Variants of a minibinder against an archaeal DNA-binding protein

The target is a DNA-binding protein from Archaea, or possibly one domain of it.

Target sequence: MGFEKFGQSGYLSQTKVTPLISYLEKGIVVGTKCKNCGKLYFPPRVDCPDCRKSEVEWVPIDGKAKLVTFTEVYFAPPAFEQSTPYILGLAELDDGLRVFAPISRNIDLKELKPDLELILKAKQAGEGVFYQLEKPG

Starting binder sequence: YEEEEKALVDFARYVLSVYRKTKDPRVKKQAENLSKLFFEYIDTAKDSHYYGPGYRRLAKEMKAVLAEFNQ

Here is the predicted structure of the unmutated complex.
């Protein structure tokens, strides 16, 4: 489960029971917002670690982000070897949340610098879905 | 909780295992770069989800993994 976040393999459709997967299949990136304290979480959480309550609402994320840093990945677990090489990014969303996501292959490596404007978008790969950082527009 | 951070530590452990077999300096470089991403993530300026001993423990684990590369 955890390793799929670091590649372009995506979540498999048989894991559709989570709302994140269903929303990604519709092209929508979602987080959760705690109904008690209003704190926003991405990736989504069904419980609020600060309030220790399980009342959340699912909210769309527009995906506007700025690149914090990135790394090239050449050596990955066997499930992701076919995806290498790829670029794993850390980006900050407009609301201050940070996200790990692959960076689109359409962005030239030499364009990647801190504060590069990106957008986090839902993507489909075969039977699976994922999210990645892409050029705006 | 901290599932993404745990996954990154596990990823670094995987990369360490590759380094032990190959001694390829590119593998070590990738691990160093992964750790930079990890520490940038847990050093979030917004404090929105960073508090508590879980992040301290994961930071200690990542440092221990990185120290193994220098052996």
């Amino acid at each position: 489960m955890g390793f799929e976040k670091f590649g372009q393999s995506g979540y498999l459709s048989q894991t559709k029971v989570t709302p994140l997967i269903s929303y990604l299949e519709k092209g929508i990136v979602v987080g959760t917002k705690c109904k008690n304290c209003g704190k926003l979480y991405f990736p989504p959480r069904v419980d609020c670690p600060d309030c220790r309550k399980s009342e959340v609402e699912w909210v769309p994320i527009d995906g506007k982000a700025k690149l914090v840093t990135f790394t090239e990945v050449y050596f990955a677990p066997p499930a992701f070897e076919q995806s290498t090489p790829y670029i794993l990014g850390l980006a900050e969303l407009d609301d201050g949340l940070r996200v790990f996501a692959p960076i689109s292959r359409n962005i030239d490596l030499k364009e990647l610098k801190p504060d590069l404007e990106l957008i986090l978008k839902a993507k489909q790969a075969g039977e699976g879905v994922f999210y990645q950082l892409e050029k705006p527009g | 909780y901290e599932e993404e951070e745990k996954a990154l530590v596990d990823f670094a452990r995987y990369v360490l295992s590759v380094y032990r077999k190959t001694k390829d300096p590119r593998v070590k470089k990738q691990a160093e770069n992964l750790s930079k991403l990890f520490f940038e993530y847990i050093d979030t300026a917004k404090d929105s989800h960073y508090y508590g001993p879980g992040y301290r423990r994961l930071a200690k684990e990542m440092k221990a993994v990185l120290a193994e590369f220098n052996q």

Nothing here was measured: the structures and the effects on binding are all computed predictions.

1. With the starting binder as the reference, what is the effect of Y1D at the N-terminus and E5L in helix 1? Result: Predicted binding is much stronger. Binder Tyr1 only grazes target Arg45 and binder Glu5 has no lasting contact, whereas Asp1 rests against target Pro43 and Leu5 against target Phe100. Binder Glu3 also gains a salt bridge to target Lys5, and binder Tyr50 meets target Tyr41. Leucine plausibly suits the Phe100 ring better than glutamate does, but neither replacement is tested alone. This mutant becomes the reference.

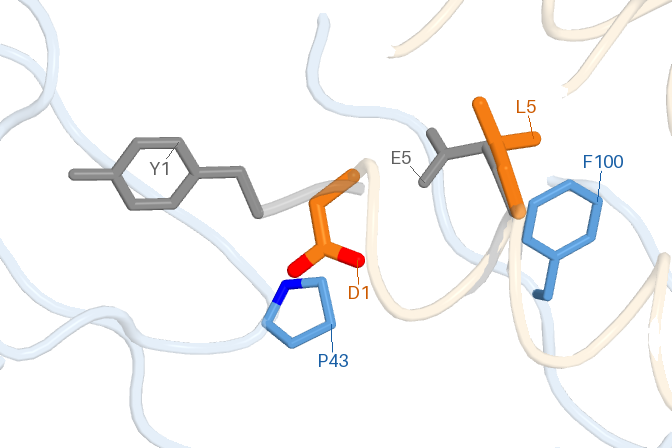
Y1D and E5L beside target Pro43 and Phe100, with the old binder overlaid on the new pose, old side chains gray, new ones orange and target residues blue. These views use one predicted model apiece and draw its polar contacts as dashes; the text goes by what most predictions agree on, which may be fewer bonds.

2. What does R26I do in helix 2? Result: It is predicted to be neutral, and the reference stays. Both side chains lie against target Phe75, which suggests that this contact uses arginine's hydrocarbon stem and does not need its charge.

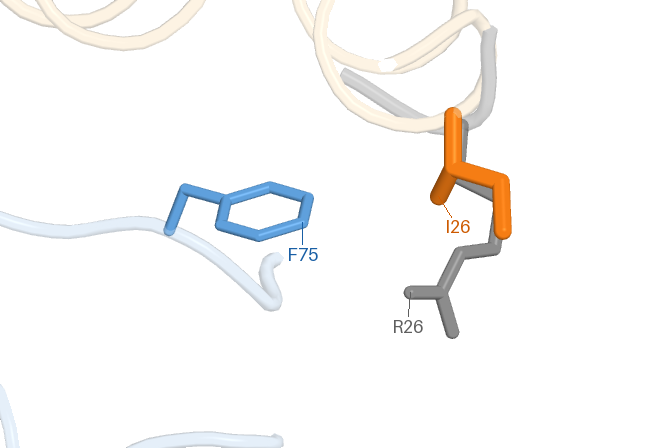
R26I beside target Phe75.

3. How does the binder fare with D1R and E3I near the N-terminus, plus R26M and L34F in helix 2? Result: The set is predicted to be highly deleterious and is dropped. No reliable pose emerges, so only the old contacts offer clues. Binder Asp1 touches target Pro43, and isoleucine cannot reproduce the Glu3 salt bridge to target Lys5. Binder Leu34 just reaches target Thr71 and Leu88, where a phenyl ring might crowd the interface. These possible causes cannot be separated.

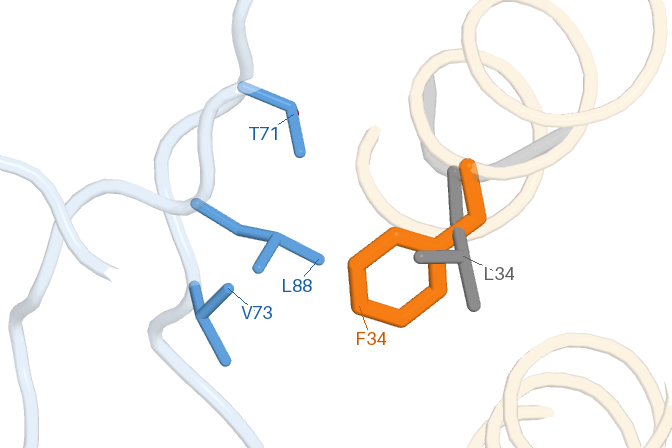
L34F with target Thr71, Val73 and Leu88.

4. What follows from F11N in helix 1 and Y50K in the loop after helix 2? Result: Predicted binding is weaker, so the reference is kept. Binder Phe11 sits among target Phe3, Val73, Ala76 and Pro77, and binder Tyr50 against target Tyr41; neither new residue holds a contact. The binder shifts, losing its salt bridge to target Lys5 and the contacts of Ala7 and Tyr14 with target Phe6 and Pro78. Asparagine is probably too short and polar for that nonpolar patch, though Y50K may contribute.

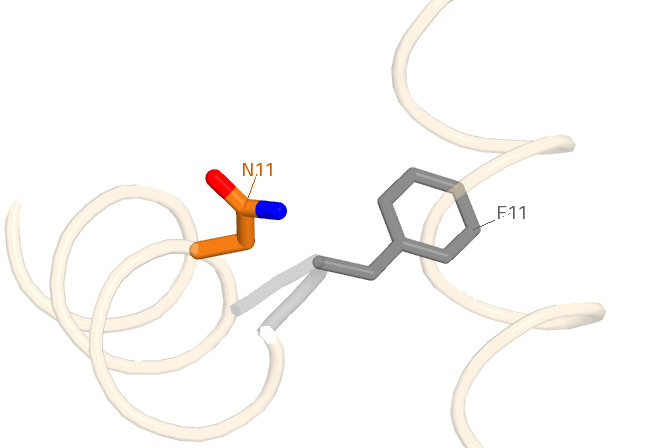
F11N, with the old binder overlaid on the new pose and no target residue near enough to draw.

5. What happens with E4D in helix 1, V27I in helix 2, and the loop replacements H49G and Y50E? Result: Predicted binding is about the same, and none is retained. Binder Asp4 keeps target Pro43 and Phe100 as partners and adds a salt bridge to Lys5, while Ile27, like valine, touches target Phe75. The loop gives up target Lys39, Tyr41 and Asp50, but binder Glu50 pairs with target Arg98. Binder Ala7 leaves target Gly2. Gains and losses may cancel.

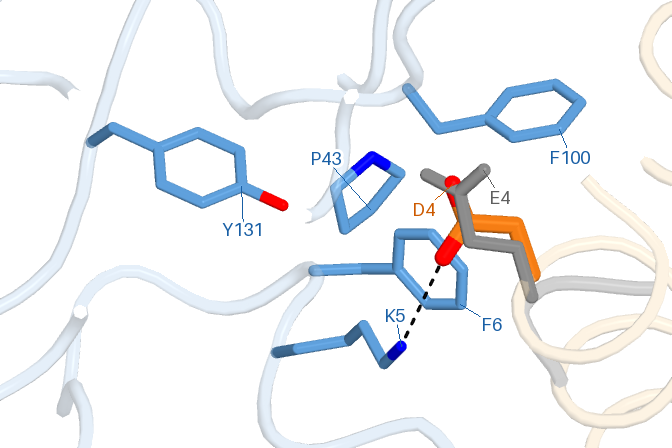
E4D with target Lys5, Phe6, Pro43, Phe100 and Tyr131.

6. How do A7S and Y14F in helix 1, with R26Y and L37W in helix 2, affect the complex? Result: They are predicted to destabilize it greatly and are discarded. The mutant cannot be placed with confidence. In the reference, binder Leu37 nestles among target strand residues Thr69, Phe70, Thr71, Leu88 and Phe100, where tryptophan may not fit. Y14F also removes the hydroxyl that can bond to the backbone of target Ala76, and A7S adds polarity beside target Gly2 and Phe6.

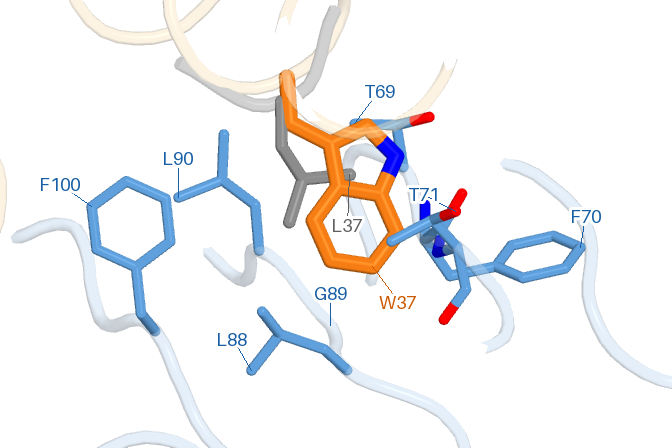
L37W overlaid on the earlier pose, with target residues including Thr69, Phe70, Leu88 and Phe100.

7. What comes of D24I and Y50I in the loops, with V27Y and N33E in helix 2? Result: The combination is predicted to be deleterious, and the reference stands. Binder positions 27, 33 and 50 keep their respective target neighbors Phe75, Thr71 and Tyr41. Position 24 loses a marginal touch on target Phe75, which binder Phe11 now reaches. These small changes do not explain the decline.

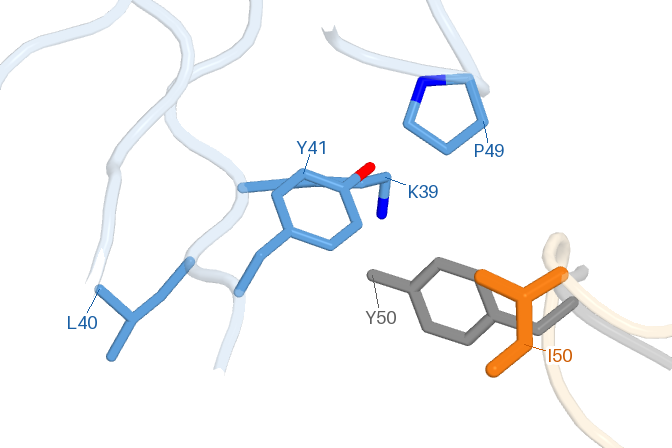
Y50I with target Lys39, Leu40, Tyr41 and Pro49.

8. What does V15L do in helix 1? Result: It is predicted to stabilize the complex. Binder Val15 scarcely reaches target Phe75, but leucine, one carbon longer, settles against the ring. Better burial of this aromatic surface probably outweighs the contacts lost between binder Tyr14 and target Pro78 and between binder Leu37 and target Thr71. This mutant becomes the reference.

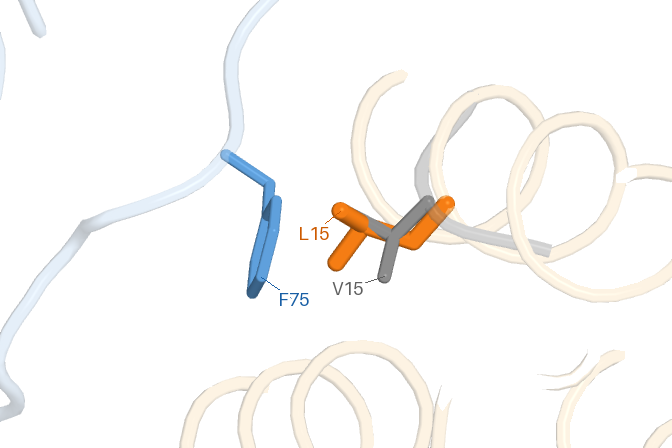
V15L beside target Phe75.

9. What is the effect of Q30K and Y41W, both in helix 2? Result: Predicted binding is far weaker, with no dependable pose, and the pair is rejected. In the reference, binder Gln30 hydrogen-bonds to the backbone of target Tyr74 and Phe75, while binder Tyr41 lies against target Leu90, Arg98 and Phe100. Lysine's side chain cannot accept hydrogen bonds as glutamine's can, and tryptophan needs more room than tyrosine. Either could be responsible.

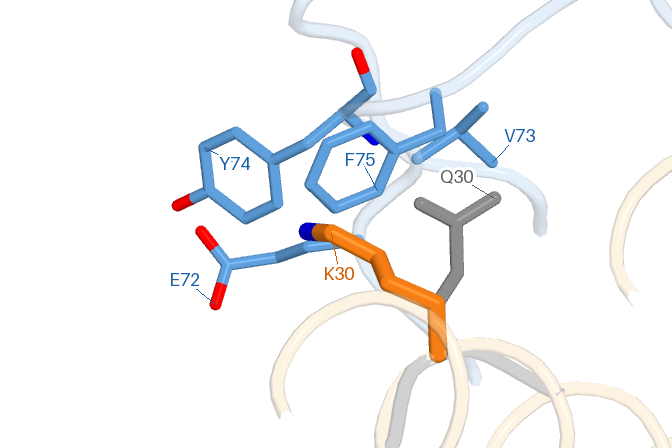
Q30K overlaid on the earlier pose, with target Glu72, Val73, Tyr74 and Phe75.

10. How does the binder respond to D1F at the N-terminus and S48Q in the loop after helix 2? Result: This mutant is predicted to be strongly deleterious and is set aside. Binder Phe1 loses aspartate's contact with target Pro43, and Gln48 only brushes a surface that serine did not engage. Binder Glu4, Leu5 and Leu37 part from target Pro43, Phe100 and Leu88, respectively. New contacts with target Gly89 and Arg98 apparently fail to offset the loosening of helix 1.

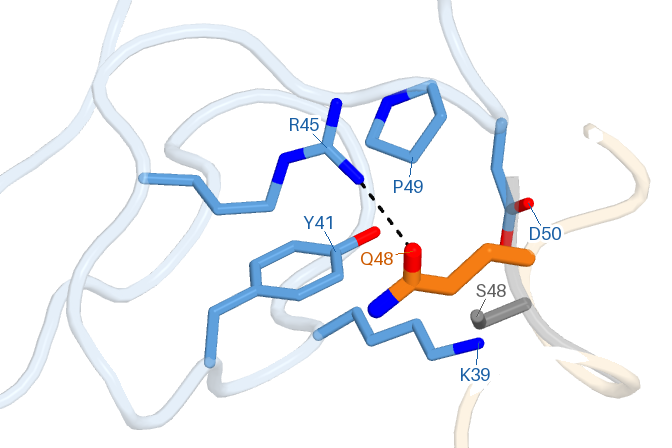
S48Q with target Lys39, Tyr41, Arg45, Pro49 and Asp50, the old binder overlaid on the new pose.

11. What happens when F11V in helix 1 accompanies L37H in helix 2? Result: The pair is predicted to destabilize the complex severely, so the reference stays. Binder Val11 keeps target Phe3 and adds Gly2 but loses Val73 and Ala76, and binder Leu15 leaves target Phe75. Binder His37 hydrogen-bonds to target Thr69 and the Phe70 backbone, yet lacks leucine's contacts with Leu88 and Leu90. The new polar bonds seem a poor exchange for the hydrophobic contact lost at both sites.

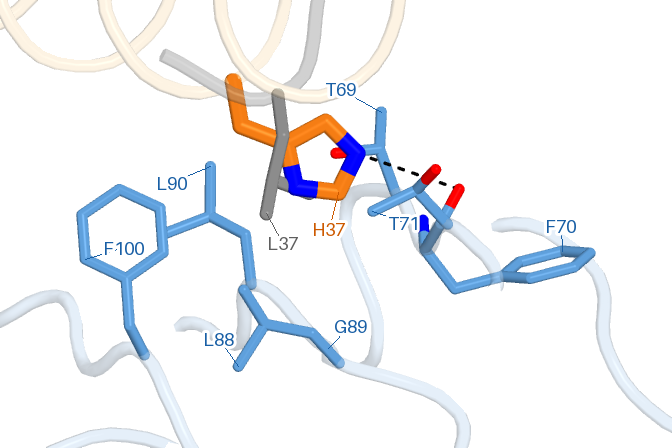
L37H among target residues including Thr69, Phe70, Leu88 and Leu90.

12. What if F11V comes instead with E4Y in helix 1, T44A in helix 2 and H49G in the following loop? Result: Predicted binding is weaker, and nothing is carried forward. Binder Tyr4 keeps glutamate's partners and adds a hydrogen bond to target Tyr131, but Val11 touches only target Phe3. Ala44 loses a hydrogen bond to target Arg98, and Gly49 releases target Lys39 and Asp50. Among other shifts, binder Leu5 leaves target Phe100. Shrinking several side chains may cost more than the tyrosine supplies.

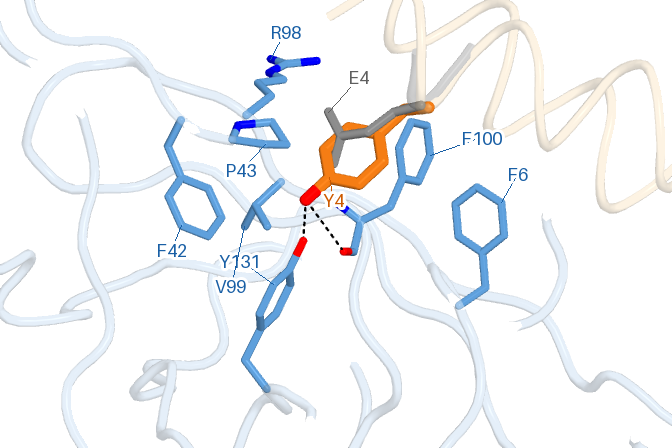
E4Y with target residues including Phe6, Pro43, Phe100 and Tyr131.

13. What do F11K in helix 1 and L37Y in helix 2 do together? Result: They are predicted to be very deleterious and are not kept. No trustworthy pose is found. Lysine would bring a charge to target Phe3, Val73 and Ala76, and tyrosine a bulky, polar-tipped ring to the site by target Leu88 and Leu90. Both are plausible mismatches.

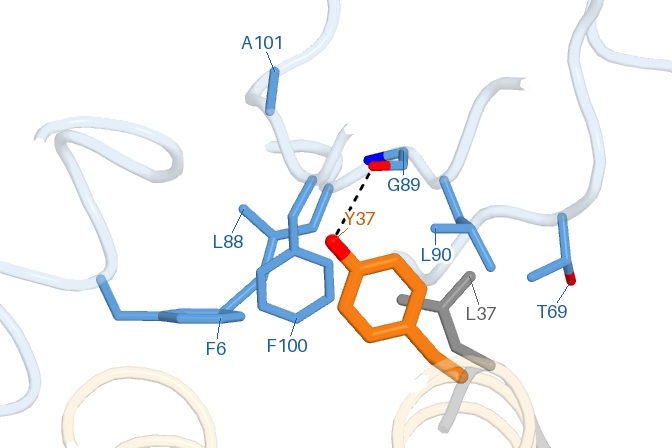
L37Y with target residues including Thr69, Leu88, Leu90 and Phe100.

14. What does the loop replacement H49G do alone? Result: Predicted binding hardly changes, and the reference keeps histidine. Binder His49 touches target Lys39 and hydrogen-bonds to target Asp50, whereas glycine does neither. These polar contacts appear dispensable, perhaps because water can substitute for them.

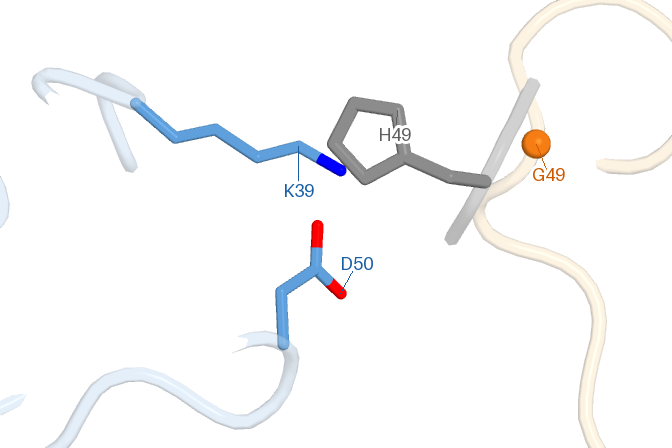
H49G with target Lys39 and Asp50.

15. What follows from F11M in helix 1, R26L in helix 2, and the loop replacements A45G and Y50L? Result: Together they are predicted to be beneficial. Binder Met11 keeps target Phe3 and trades Val73 and Ala76 for Gly2 and Phe6, while Leu26 stays on target Phe75. Gly45 grazes target Arg98, and Leu50 gives up tyrosine's contacts with target Lys39, Leu40 and Tyr41. Binder Glu4 gains a hydrogen bond to the target Phe100 backbone, and binder Ala7 and Asp10 reach target Lys5 and Met1. Flexible, nonpolar methionine may help seat helix 1, but its effect is not isolated. All four replacements enter the reference.

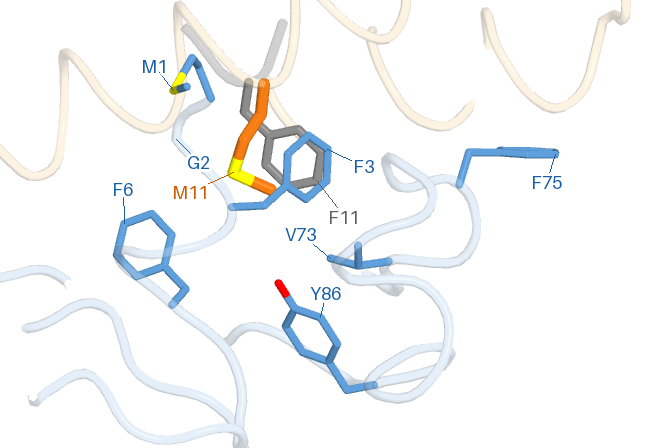
F11M with target residues including Gly2, Phe3, Phe6 and Val73.

16. How does Y14N in helix 1 affect the complex? Result: It is predicted to destabilize it, so tyrosine stays. Binder Tyr14 touches target Phe3, Ala76 and Pro77 and hydrogen-bonds to the Ala76 backbone. Asparagine retains only Phe3, and binder Leu15 loses target Phe75. Although it can form hydrogen bonds, asparagine is probably too short to reach this target loop.

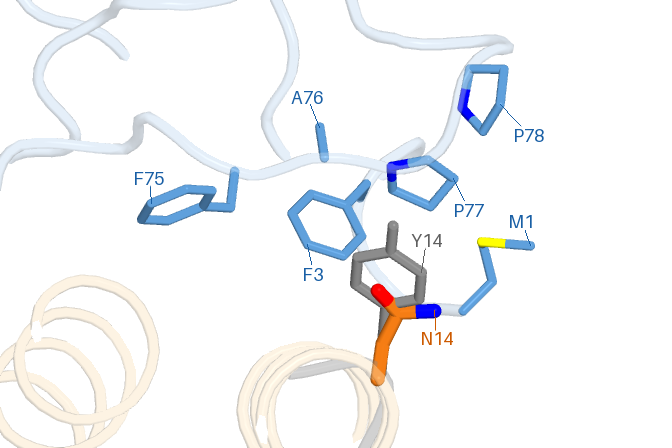
Y14N with target residues including Phe3, Phe75, Ala76 and Pro77.

17. What is the effect of Q30E in helix 2? Result: The replacement is predicted to be neutral and is not adopted. Like glutamine, binder Glu30 lies against target Val73 and Phe75 and bonds to the backbone of Tyr74 and Phe75. Shared length and an acceptor oxygen seem to matter more than charge.

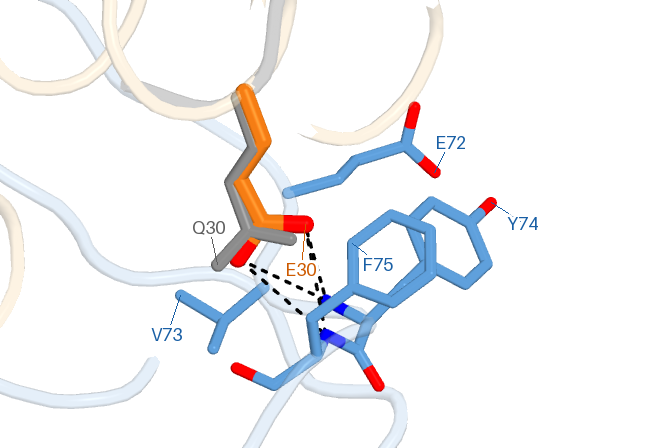
Q30E with target Glu72, Val73, Tyr74 and Phe75.

18. What does L50R do in the loop after helix 2? Result: Predicted binding is essentially unchanged, and the reference stands. Neither side chain engages the target steadily, which probably explains why such different chemistries are tolerated.

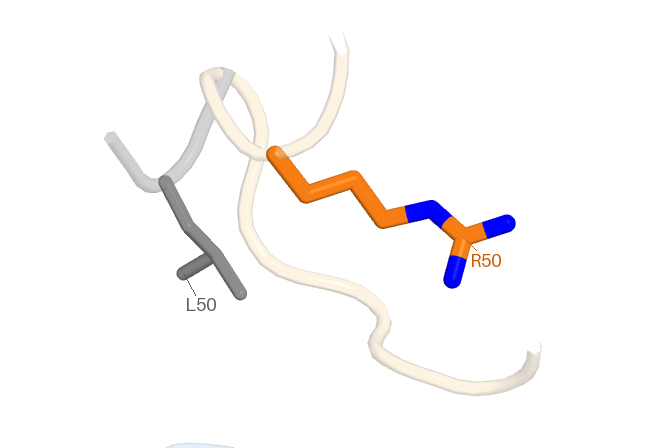
L50R, with the old binder overlaid on the new pose and no target residue close enough to show.

19. How does the binder fare with Q30V in helix 2? Result: Predicted binding is weaker, and glutamine is kept. Binder Val30 touches target Tyr74 and Phe75 but loses Val73 and the backbone hydrogen bonds. Binder Glu4 also loses its bond to the target Phe100 backbone, despite new contacts at target Lys5 and Thr71. Taken with Q30E, this suggests that nonpolar contact alone is insufficient at position 30.

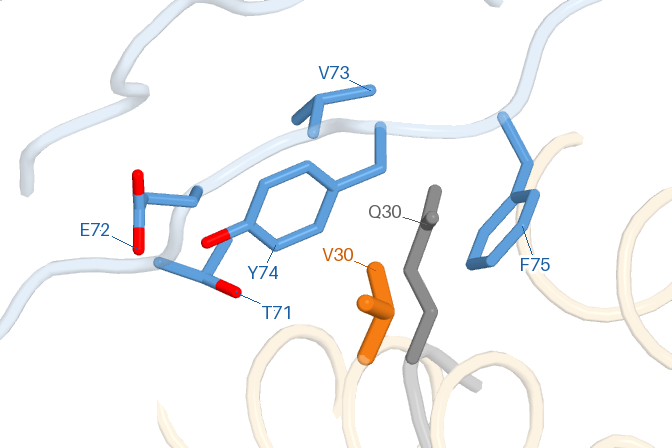
Q30V with target Thr71, Glu72, Val73, Tyr74 and Phe75.

The best design overall is mutant 15, which carries Y1D, E5L, F11M, V15L, R26L, A45G and Y50L. Its interface is modelled with confidence, and its predicted binding is much stronger than that of the starting binder.

Final sequence: DEEELKALVDMARYLLSVYRKTKDPLVKKQAENLSKLFFEYIDTGKDSHLYGPGYRRLAKEMKAVLAEFNQ

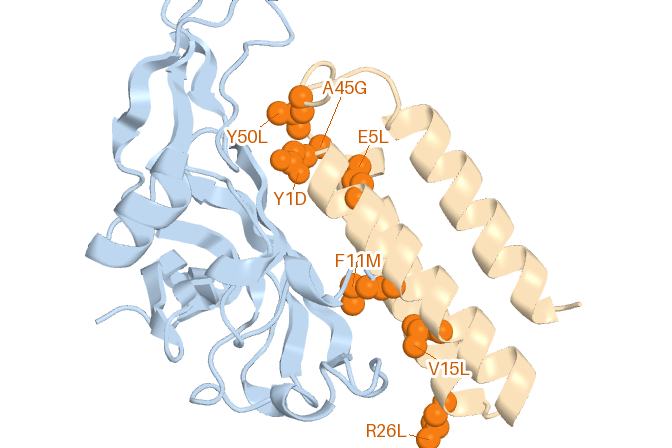
The final complex, with the target pale blue, the binder pale orange and side chains that differ from the start as orange spheres.

Against this target, the predictions favor two helices that cover hydrophobic surface and hydrogen-bond to exposed backbone. In helix 1, binder Leu5 and Leu8 cover target Phe100, Leu15 reaches target Phe75, and Tyr14 spans the gap to the target Ala76 backbone. Position 11 appears to prefer a large nonpolar residue, methionine or phenylalanine; mutants with asparagine, valine or lysine there fare worse, although each carries other replacements. The favored N-terminus is acidic, with binder Asp1 and Glu4 by target Pro43 and Glu3 paired with target Lys5.

In helix 2, the predictions favor glutamine or glutamate at position 30, where valine falls short, and keeping Leu37 and Tyr41 against the target's strands. Tryptophan, tyrosine or histidine at 37 is best avoided, as is Lys30 with Trp41, though this evidence comes from combined replacements. Binder position 26 accepts arginine or an aliphatic residue against target Phe75, and loop positions 49 and 50 appear to leave the most freedom.